The target is a MAE-28990/MAE-18760-like HEPN domain-containing protein from Enterobacterales.

Target sequence: MDRAQQLIVFQSQTKNVKELDRAWRIAKISLNLALKNDRDTEARIHTKTLSLIYSAWTEALFSKLIHTPYGFELSEIEDIKKIKGMEAKWRRCLKLAKAKVLSAPTFNSVQLSSAEIYIKKLIIDYVKTPSTLRNRIAHGQWVVAFQGDSVTDISSDLTLAIEELNVVALDNLKMGFKGLADIIEAMIESPNNAFVKDYTKVESDLKSNLSRRSGYTLVGHIQSLKEKYAYRLLKPTRLANCICAIQDDG

Starting nanobody, numbered sequentially along the chain: QVQLVESGGGLVQAGGSLRLSCAASGSIEGILLMGWYRQAPGKQRELVAAISMFGGPRYADSVKGRFTISRDNAKNTVYLQMNSLKPGDTAVYYCNLLKAEDDGWVLYWGQGTQVTVSS

All structures and outcomes here are computed, so every statement about binding is a prediction rather than a measurement.

## L32V, G56Y, N96S and G104E

In the starting binder, L32 rests on target T129, T132 and L133, G56 grazes target E164, N96 hydrogen-bonds to target D157, and G104's backbone hydrogen-bonds to target T132. Is a variant with L32V, G56Y, N96S and G104E expected to keep, gain or lose binding?

It is likely to lose a great deal. No reliable bound structure emerges, and no single mutation can be blamed. The starting design remains the template, the best design so far.

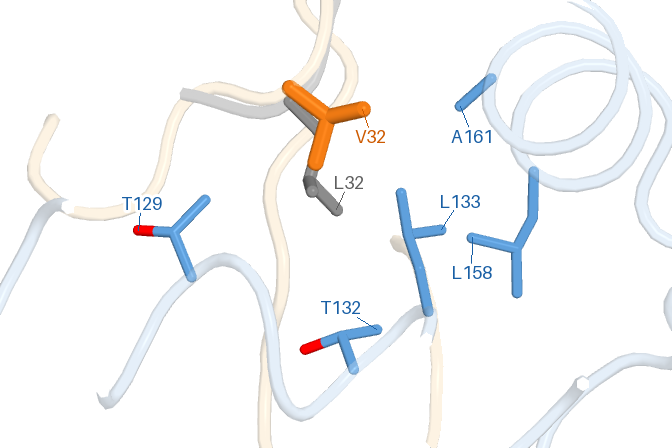
L32V laid onto the earlier pose, with the old side chain gray, the new one orange and target T129, T132 and L133 blue. In every panel, a dashed line is a polar contact in that particular model; some don't hold up in repeat predictions, and the text doesn't count them.

## W105P

The binder's W105, in CDR3, lies across target T132, Q147, S155 and L158. Does W105P raise, lower or preserve predicted binding?

It raises it, and the variant becomes the template. P105 keeps only the T132 contact, and binder G104 and A100 lose contacts too. Meanwhile, binder F54 trades target A169 for P130 and L173. Proline may stiffen the loop, or removing the bulky ring may let the binder settle differently.

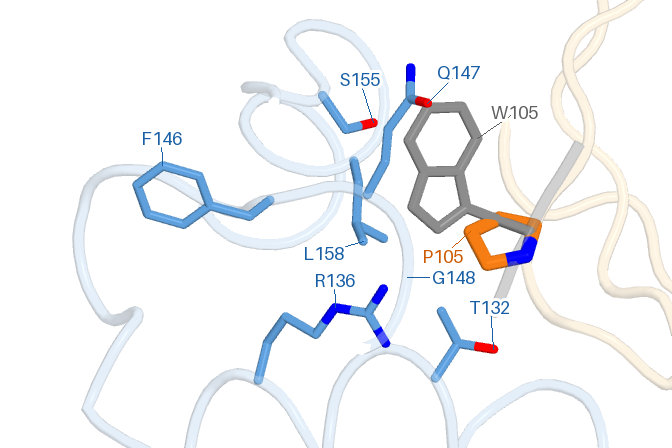
W105P near target T132, Q147, S155 and L158.

## L33Y, F54I, G55I and R58K

Binder L33 contacts target L160 and A161, while F54 sits against target P130, L133, L165 and L173. Binder G55 skims target E164 and N166, and R58 lies on target L160 and forms salt bridges with E163 and E164. Do L33Y, F54I, G55I and R58K together strengthen or weaken the modelled complex?

They weaken it greatly, leaving no trustworthy pose. Both hydrophobic and charged contacts are altered, so the cause cannot be isolated.

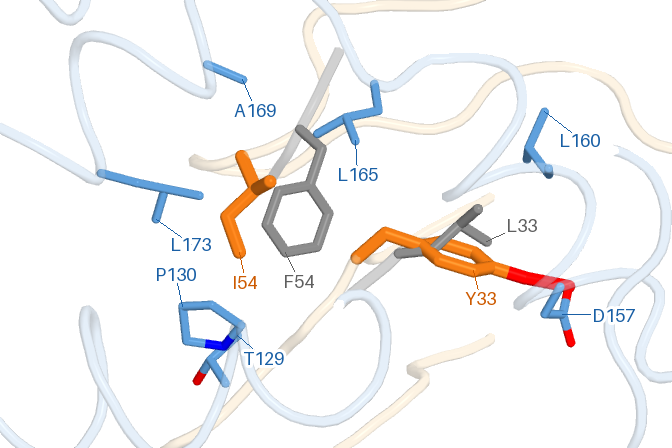
F54I and L33Y with target P130, L160, L165 and L173.

## G30L

The binder's G30, in CDR1, only brushes target I124 and T129. Should G30L be expected to keep, gain or lose binding?

A large loss is likely, and the model cannot place the binder with confidence. Leucine may be too big for the space beside this target helix.

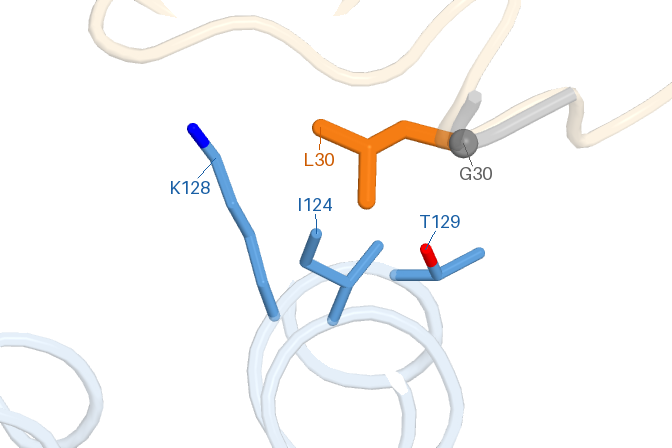
G30L beside target I124, K128 and T129.

## L32F

Binder L32, in CDR1, rests on target T129 and T132. Is L32F predicted to raise, lower or preserve binding?

It is predicted to lower it sharply. F32 keeps both contacts and also reaches target L133, L158 and A161, while binder F54 shifts from target P130 toward A169. The added contacts do not explain the loss, though the larger ring may disturb how its neighbors fit.

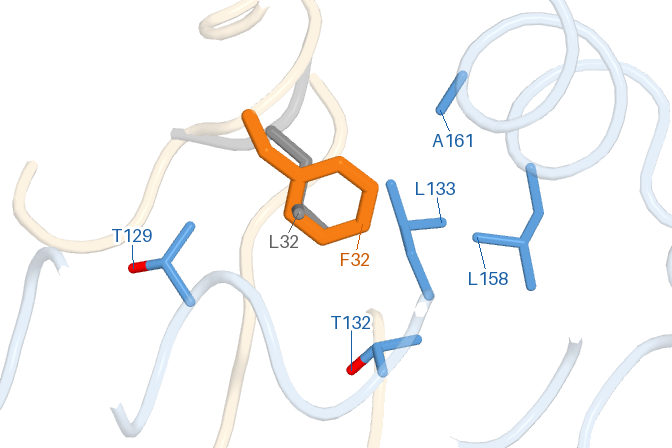
L32F among target T129, T132, L133, L158 and A161.

## S52R

The binder's S52, in CDR2, sits against target A161. Does S52R strengthen or weaken the predicted complex?

It weakens it severely, and no dependable bound arrangement is found. Acidic target residues are nearby, but a long arginine probably has too little room where serine fitted.

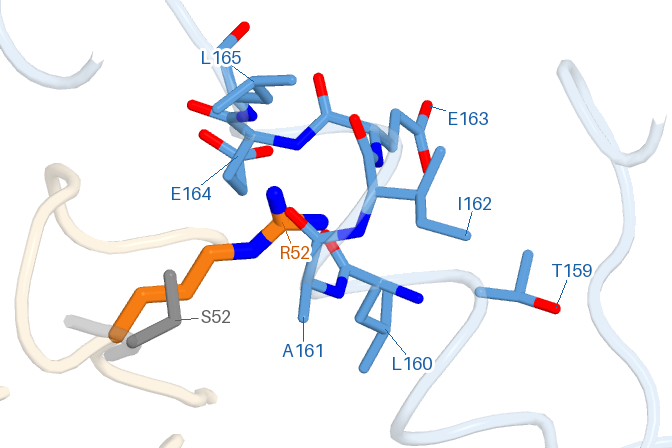
S52R laid onto the earlier pose, near target A161, E163 and E164.

## F54P

Binder F54, in CDR2, covers a hydrophobic patch formed by target P130, L133, L165 and L173. Is the F54P variant likely to keep, gain or lose binding?

It is likely to lose binding. P54 contacts only target A169, presumably because its small ring cannot span the patch as phenylalanine does.

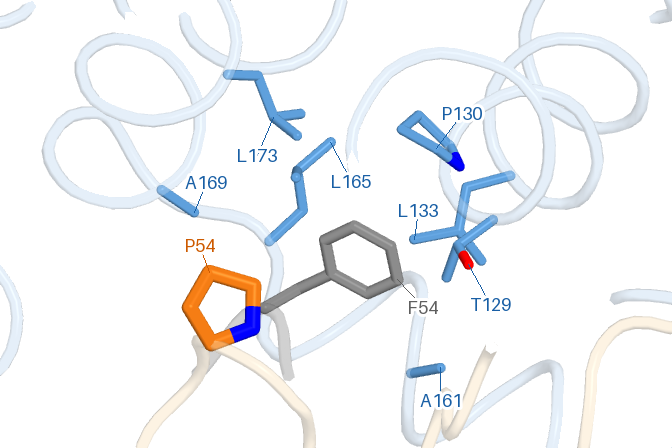
F54P with target P130, L133, L165, A169 and L173.

## G30A, I31V, M53R and A100S

Binder M53 leans on target T129. Three other binder residues make only glancing contact: G30 with target I124 and T129, I31 with T129, and A100 with K128, T129 and T132. Do G30A, I31V, M53R and A100S together raise, lower or preserve predicted binding?

They raise it, and all four enter the template. A30 nestles against target K128 and T129, and S100 hydrogen-bonds to target T132 and the backbone of T129. V31 grazes target T129, as does R53, which also approaches D125. Binder E29 replaces D102 as the salt-bridge partner of target K128, and F54 loses target L165. Small side chains fitting closely against the helix may explain the gain, but no mutation can take the credit alone.

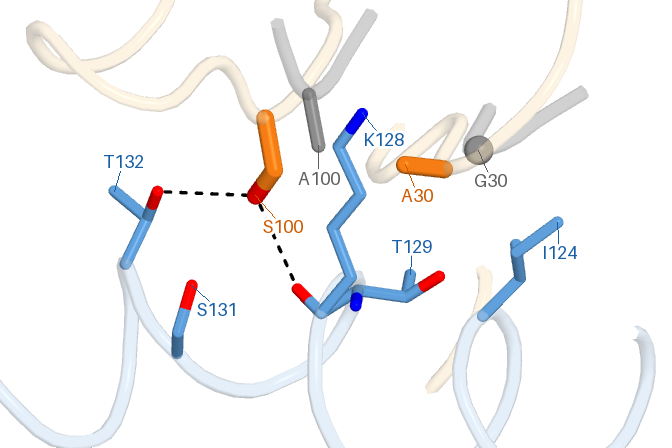
A100S and G30A beside target K128, T129 and T132.

## V31I, L32D, F54I and P105V

Binder V31 brushes target T129, L32 rests on target T129 and T132, F54 covers target T129, P130, L133 and L173, and P105 touches target T132. Do V31I, L32D, F54I and P105V together strengthen or weaken the modelled complex?

They weaken it greatly, with no convincing pose. Burying a charge at binder position 32 could be costly, as could losing the aromatic ring at 54, but the effects cannot be separated.

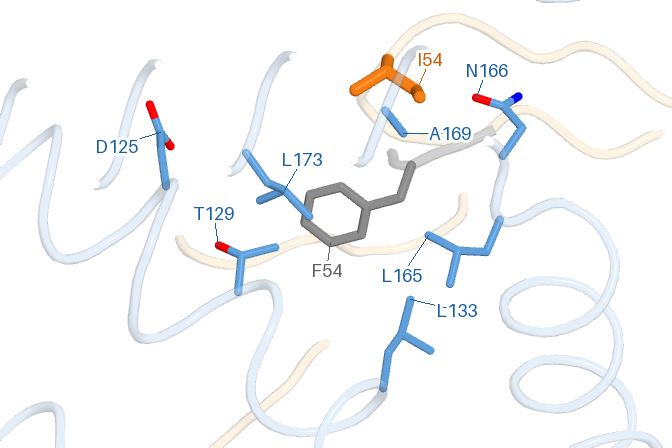
F54I laid onto the earlier pose, near target T129, L133 and L173.

## E29D

The binder's E29, in CDR1, lies against target I124 and forms a salt bridge with K128. Is E29D expected to keep, gain or lose binding?

It is likely to keep it at about the same level, so the template retains E29. D29 makes the same contacts, and the binder's framework Y37 gains a packing contact with target D157. The shorter acid apparently still reaches the lysine.

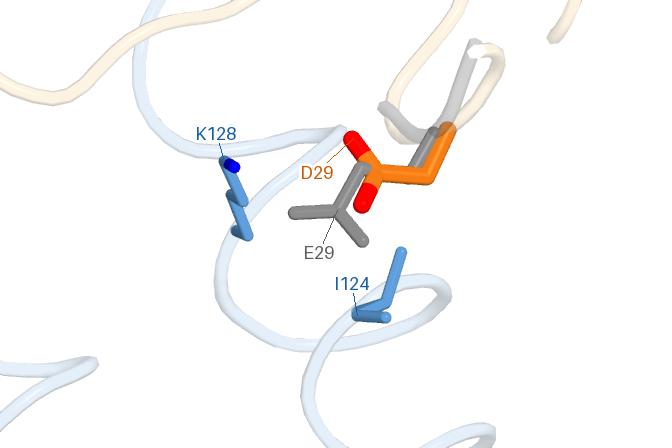
E29D beside target I124 and K128.

## R58K

Binder R58, in CDR2, lies along target L160 and E164 and forms salt bridges with E163 and E164. Does R58K raise, lower or preserve predicted binding?

It lowers it steeply. K58 keeps target L160 and E163 but loses E164. Binder F54 also loses target T129, although R53 gains contacts with target D125 and T129. Positive charge alone seems insufficient: arginine's broad guanidinium group can probably engage both glutamates in a way that lysine's amine cannot.

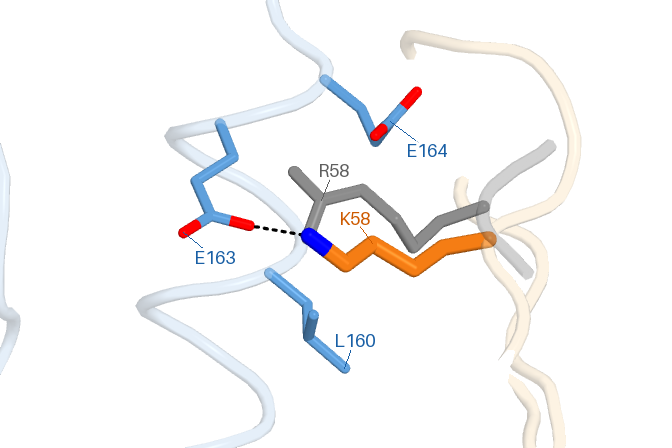
R58K with target L160, E163 and E164.

## R58Q

The template's R58 still pairs with target E163 and E164 and rests on L160. Does R58Q strengthen or weaken the predicted complex?

It weakens it greatly, and no reliable pose remains. Glutamine is shorter and neutral, so it can form neither salt bridge, which probably accounts for the loss.

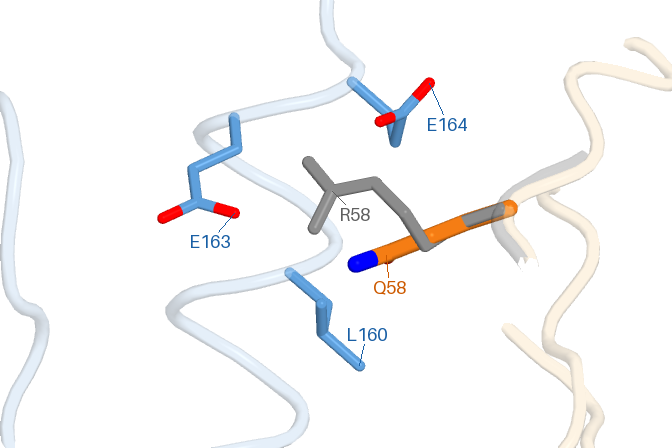
R58Q laid onto the earlier pose, near target L160, E163 and E164.

## A30Q, G55T, R58Y and N96S

Binder A30 sits against target K128 and T129, and G55 skims target E164, N166 and A169. Binder R58 pairs with target E163 and E164, and N96 hydrogen-bonds to target D157. Is a variant with A30Q, G55T, R58Y and N96S expected to keep, gain or lose binding?

It is likely to lose heavily, and its placement is uncertain. Removing R58 could be enough, judging by the single mutations there, but the others may contribute.

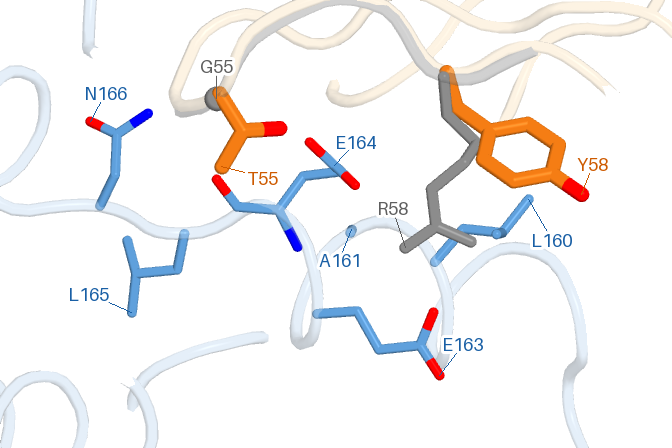
G55T and R58Y laid onto the earlier pose, near target L160, E163, E164 and N166.

## S100F

The binder's S100, in CDR3, sits against target T129 and hydrogen-bonds to its backbone and to T132. Is S100F predicted to raise, lower or preserve binding?

It is predicted to lower it drastically, with no credible bound structure. Phenylalanine lacks the hydroxyl for those bonds and is probably too bulky for a site that accommodates alanine or serine.

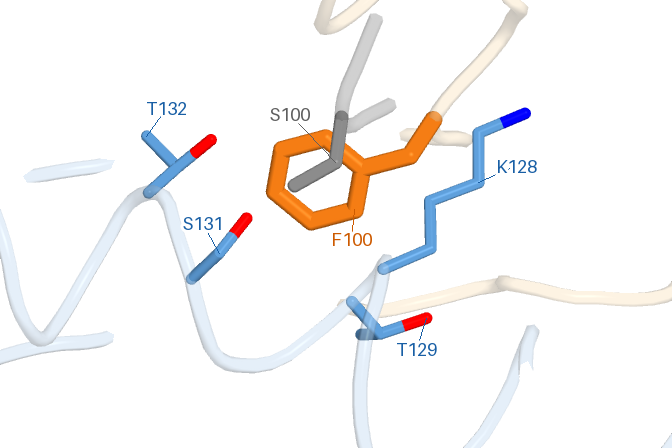
S100F beside target K128, T129, S131 and T132.

## L32V

Binder L32 rests on target T129 and T132. Does L32V by itself strengthen or weaken the modelled complex?

It weakens it. V32 makes only light contact with target T129, T132, L133 and A161. With both a smaller and a larger hydrophobic residue faring worse, leucine appears to have the size and shape this site favors.

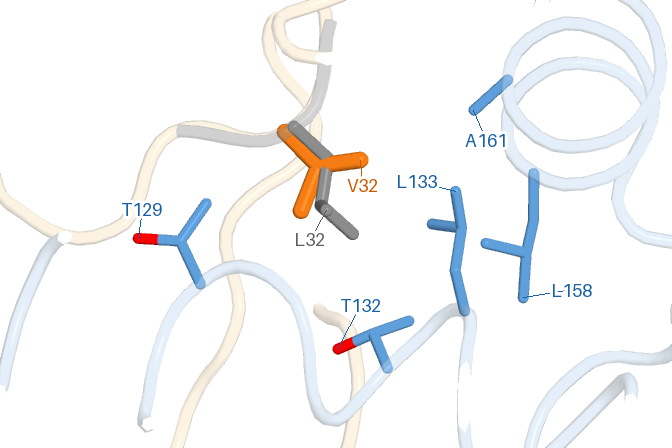
L32V among target T129, T132, L133 and A161.

## S52P

In the current template, binder S52 just grazes target A161 and E164. Should S52P be expected to keep, gain or lose binding?

It is likely to gain binding, and the mutation is carried forward. P52 sits firmly against target E164. Proline is compact enough to fit where arginine apparently does not, and it may also steady the loop that carries F54.

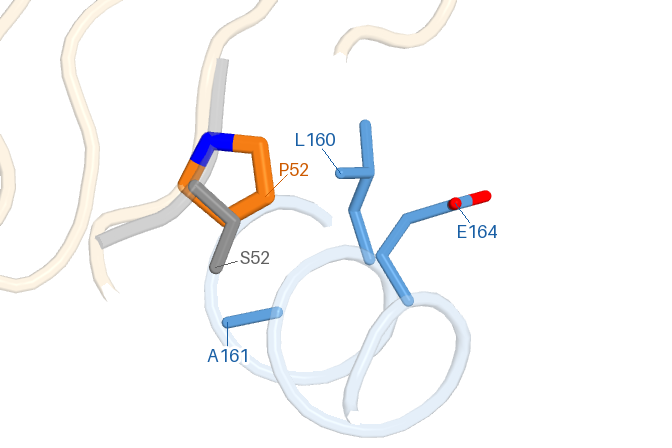
S52P near target L160, A161 and E164.

## E29D alongside P52

Binder E29 still contacts target I124 and forms a salt bridge with K128. Does E29D raise, lower or preserve predicted binding in this template?

It roughly preserves it, and E29 stays. D29 retains both interactions, again suggesting that either acid suits the position.

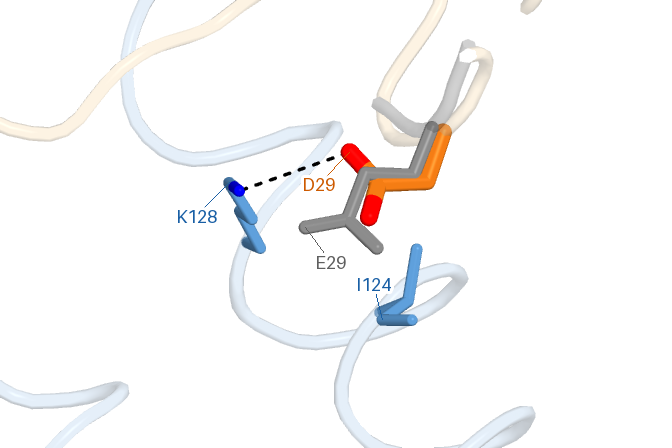
E29D with target I124 and K128.

## The resulting design

The best design carries G30A, I31V, S52P, M53R, A100S and W105P. It is predicted to bind far better than the starting nanobody, with a confidently modelled interface.

Final sequence: QVQLVESGGGLVQAGGSLRLSCAASGSIEAVLLMGWYRQAPGKQRELVAAIPRFGGPRYADSVKGRFTISRDNAKNTVYLQMNSLKPGDTAVYYCNLLKSEDDGPVLYWGQGTQVTVSS

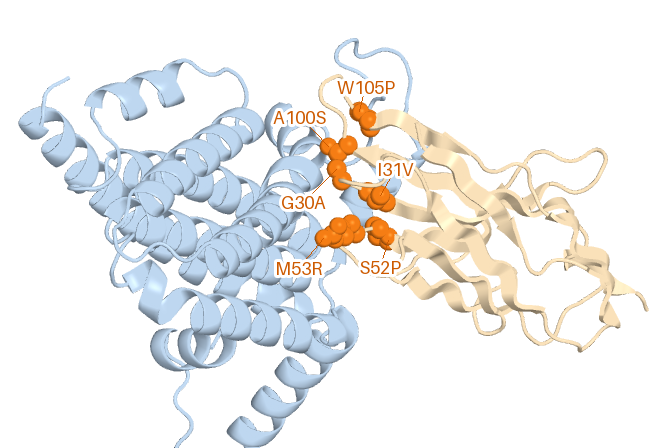
The whole final complex, with the target pale blue, the binder pale orange and the side chains that differ from the start as orange spheres.

## What does this target want from a binder?

The predictions favor arginine at binder position 58, pairing with target E163 and E164, and phenylalanine at 54, covering target P130, L133 and L173. Along the target helix bearing K128, T129 and T132, they favor leucine at binder position 32, either acid at 29, and small residues at 30 and 100, where serine can hydrogen-bond. Proline is favored at binder positions 52 and 105.

The final model also has binder R53 forming a salt bridge with target D125, Y37 and N96 hydrogen-bonding to target D157, and L33 and L98 lying against target L160 and L158, respectively. None of these positions is tested alone.

The predictions argue against bulky side chains at binder positions 30, 52 and 100, against valine or phenylalanine at 32, against proline at 54, and against replacing R58, even with lysine. A close fit appears to matter more than touching additional target residues.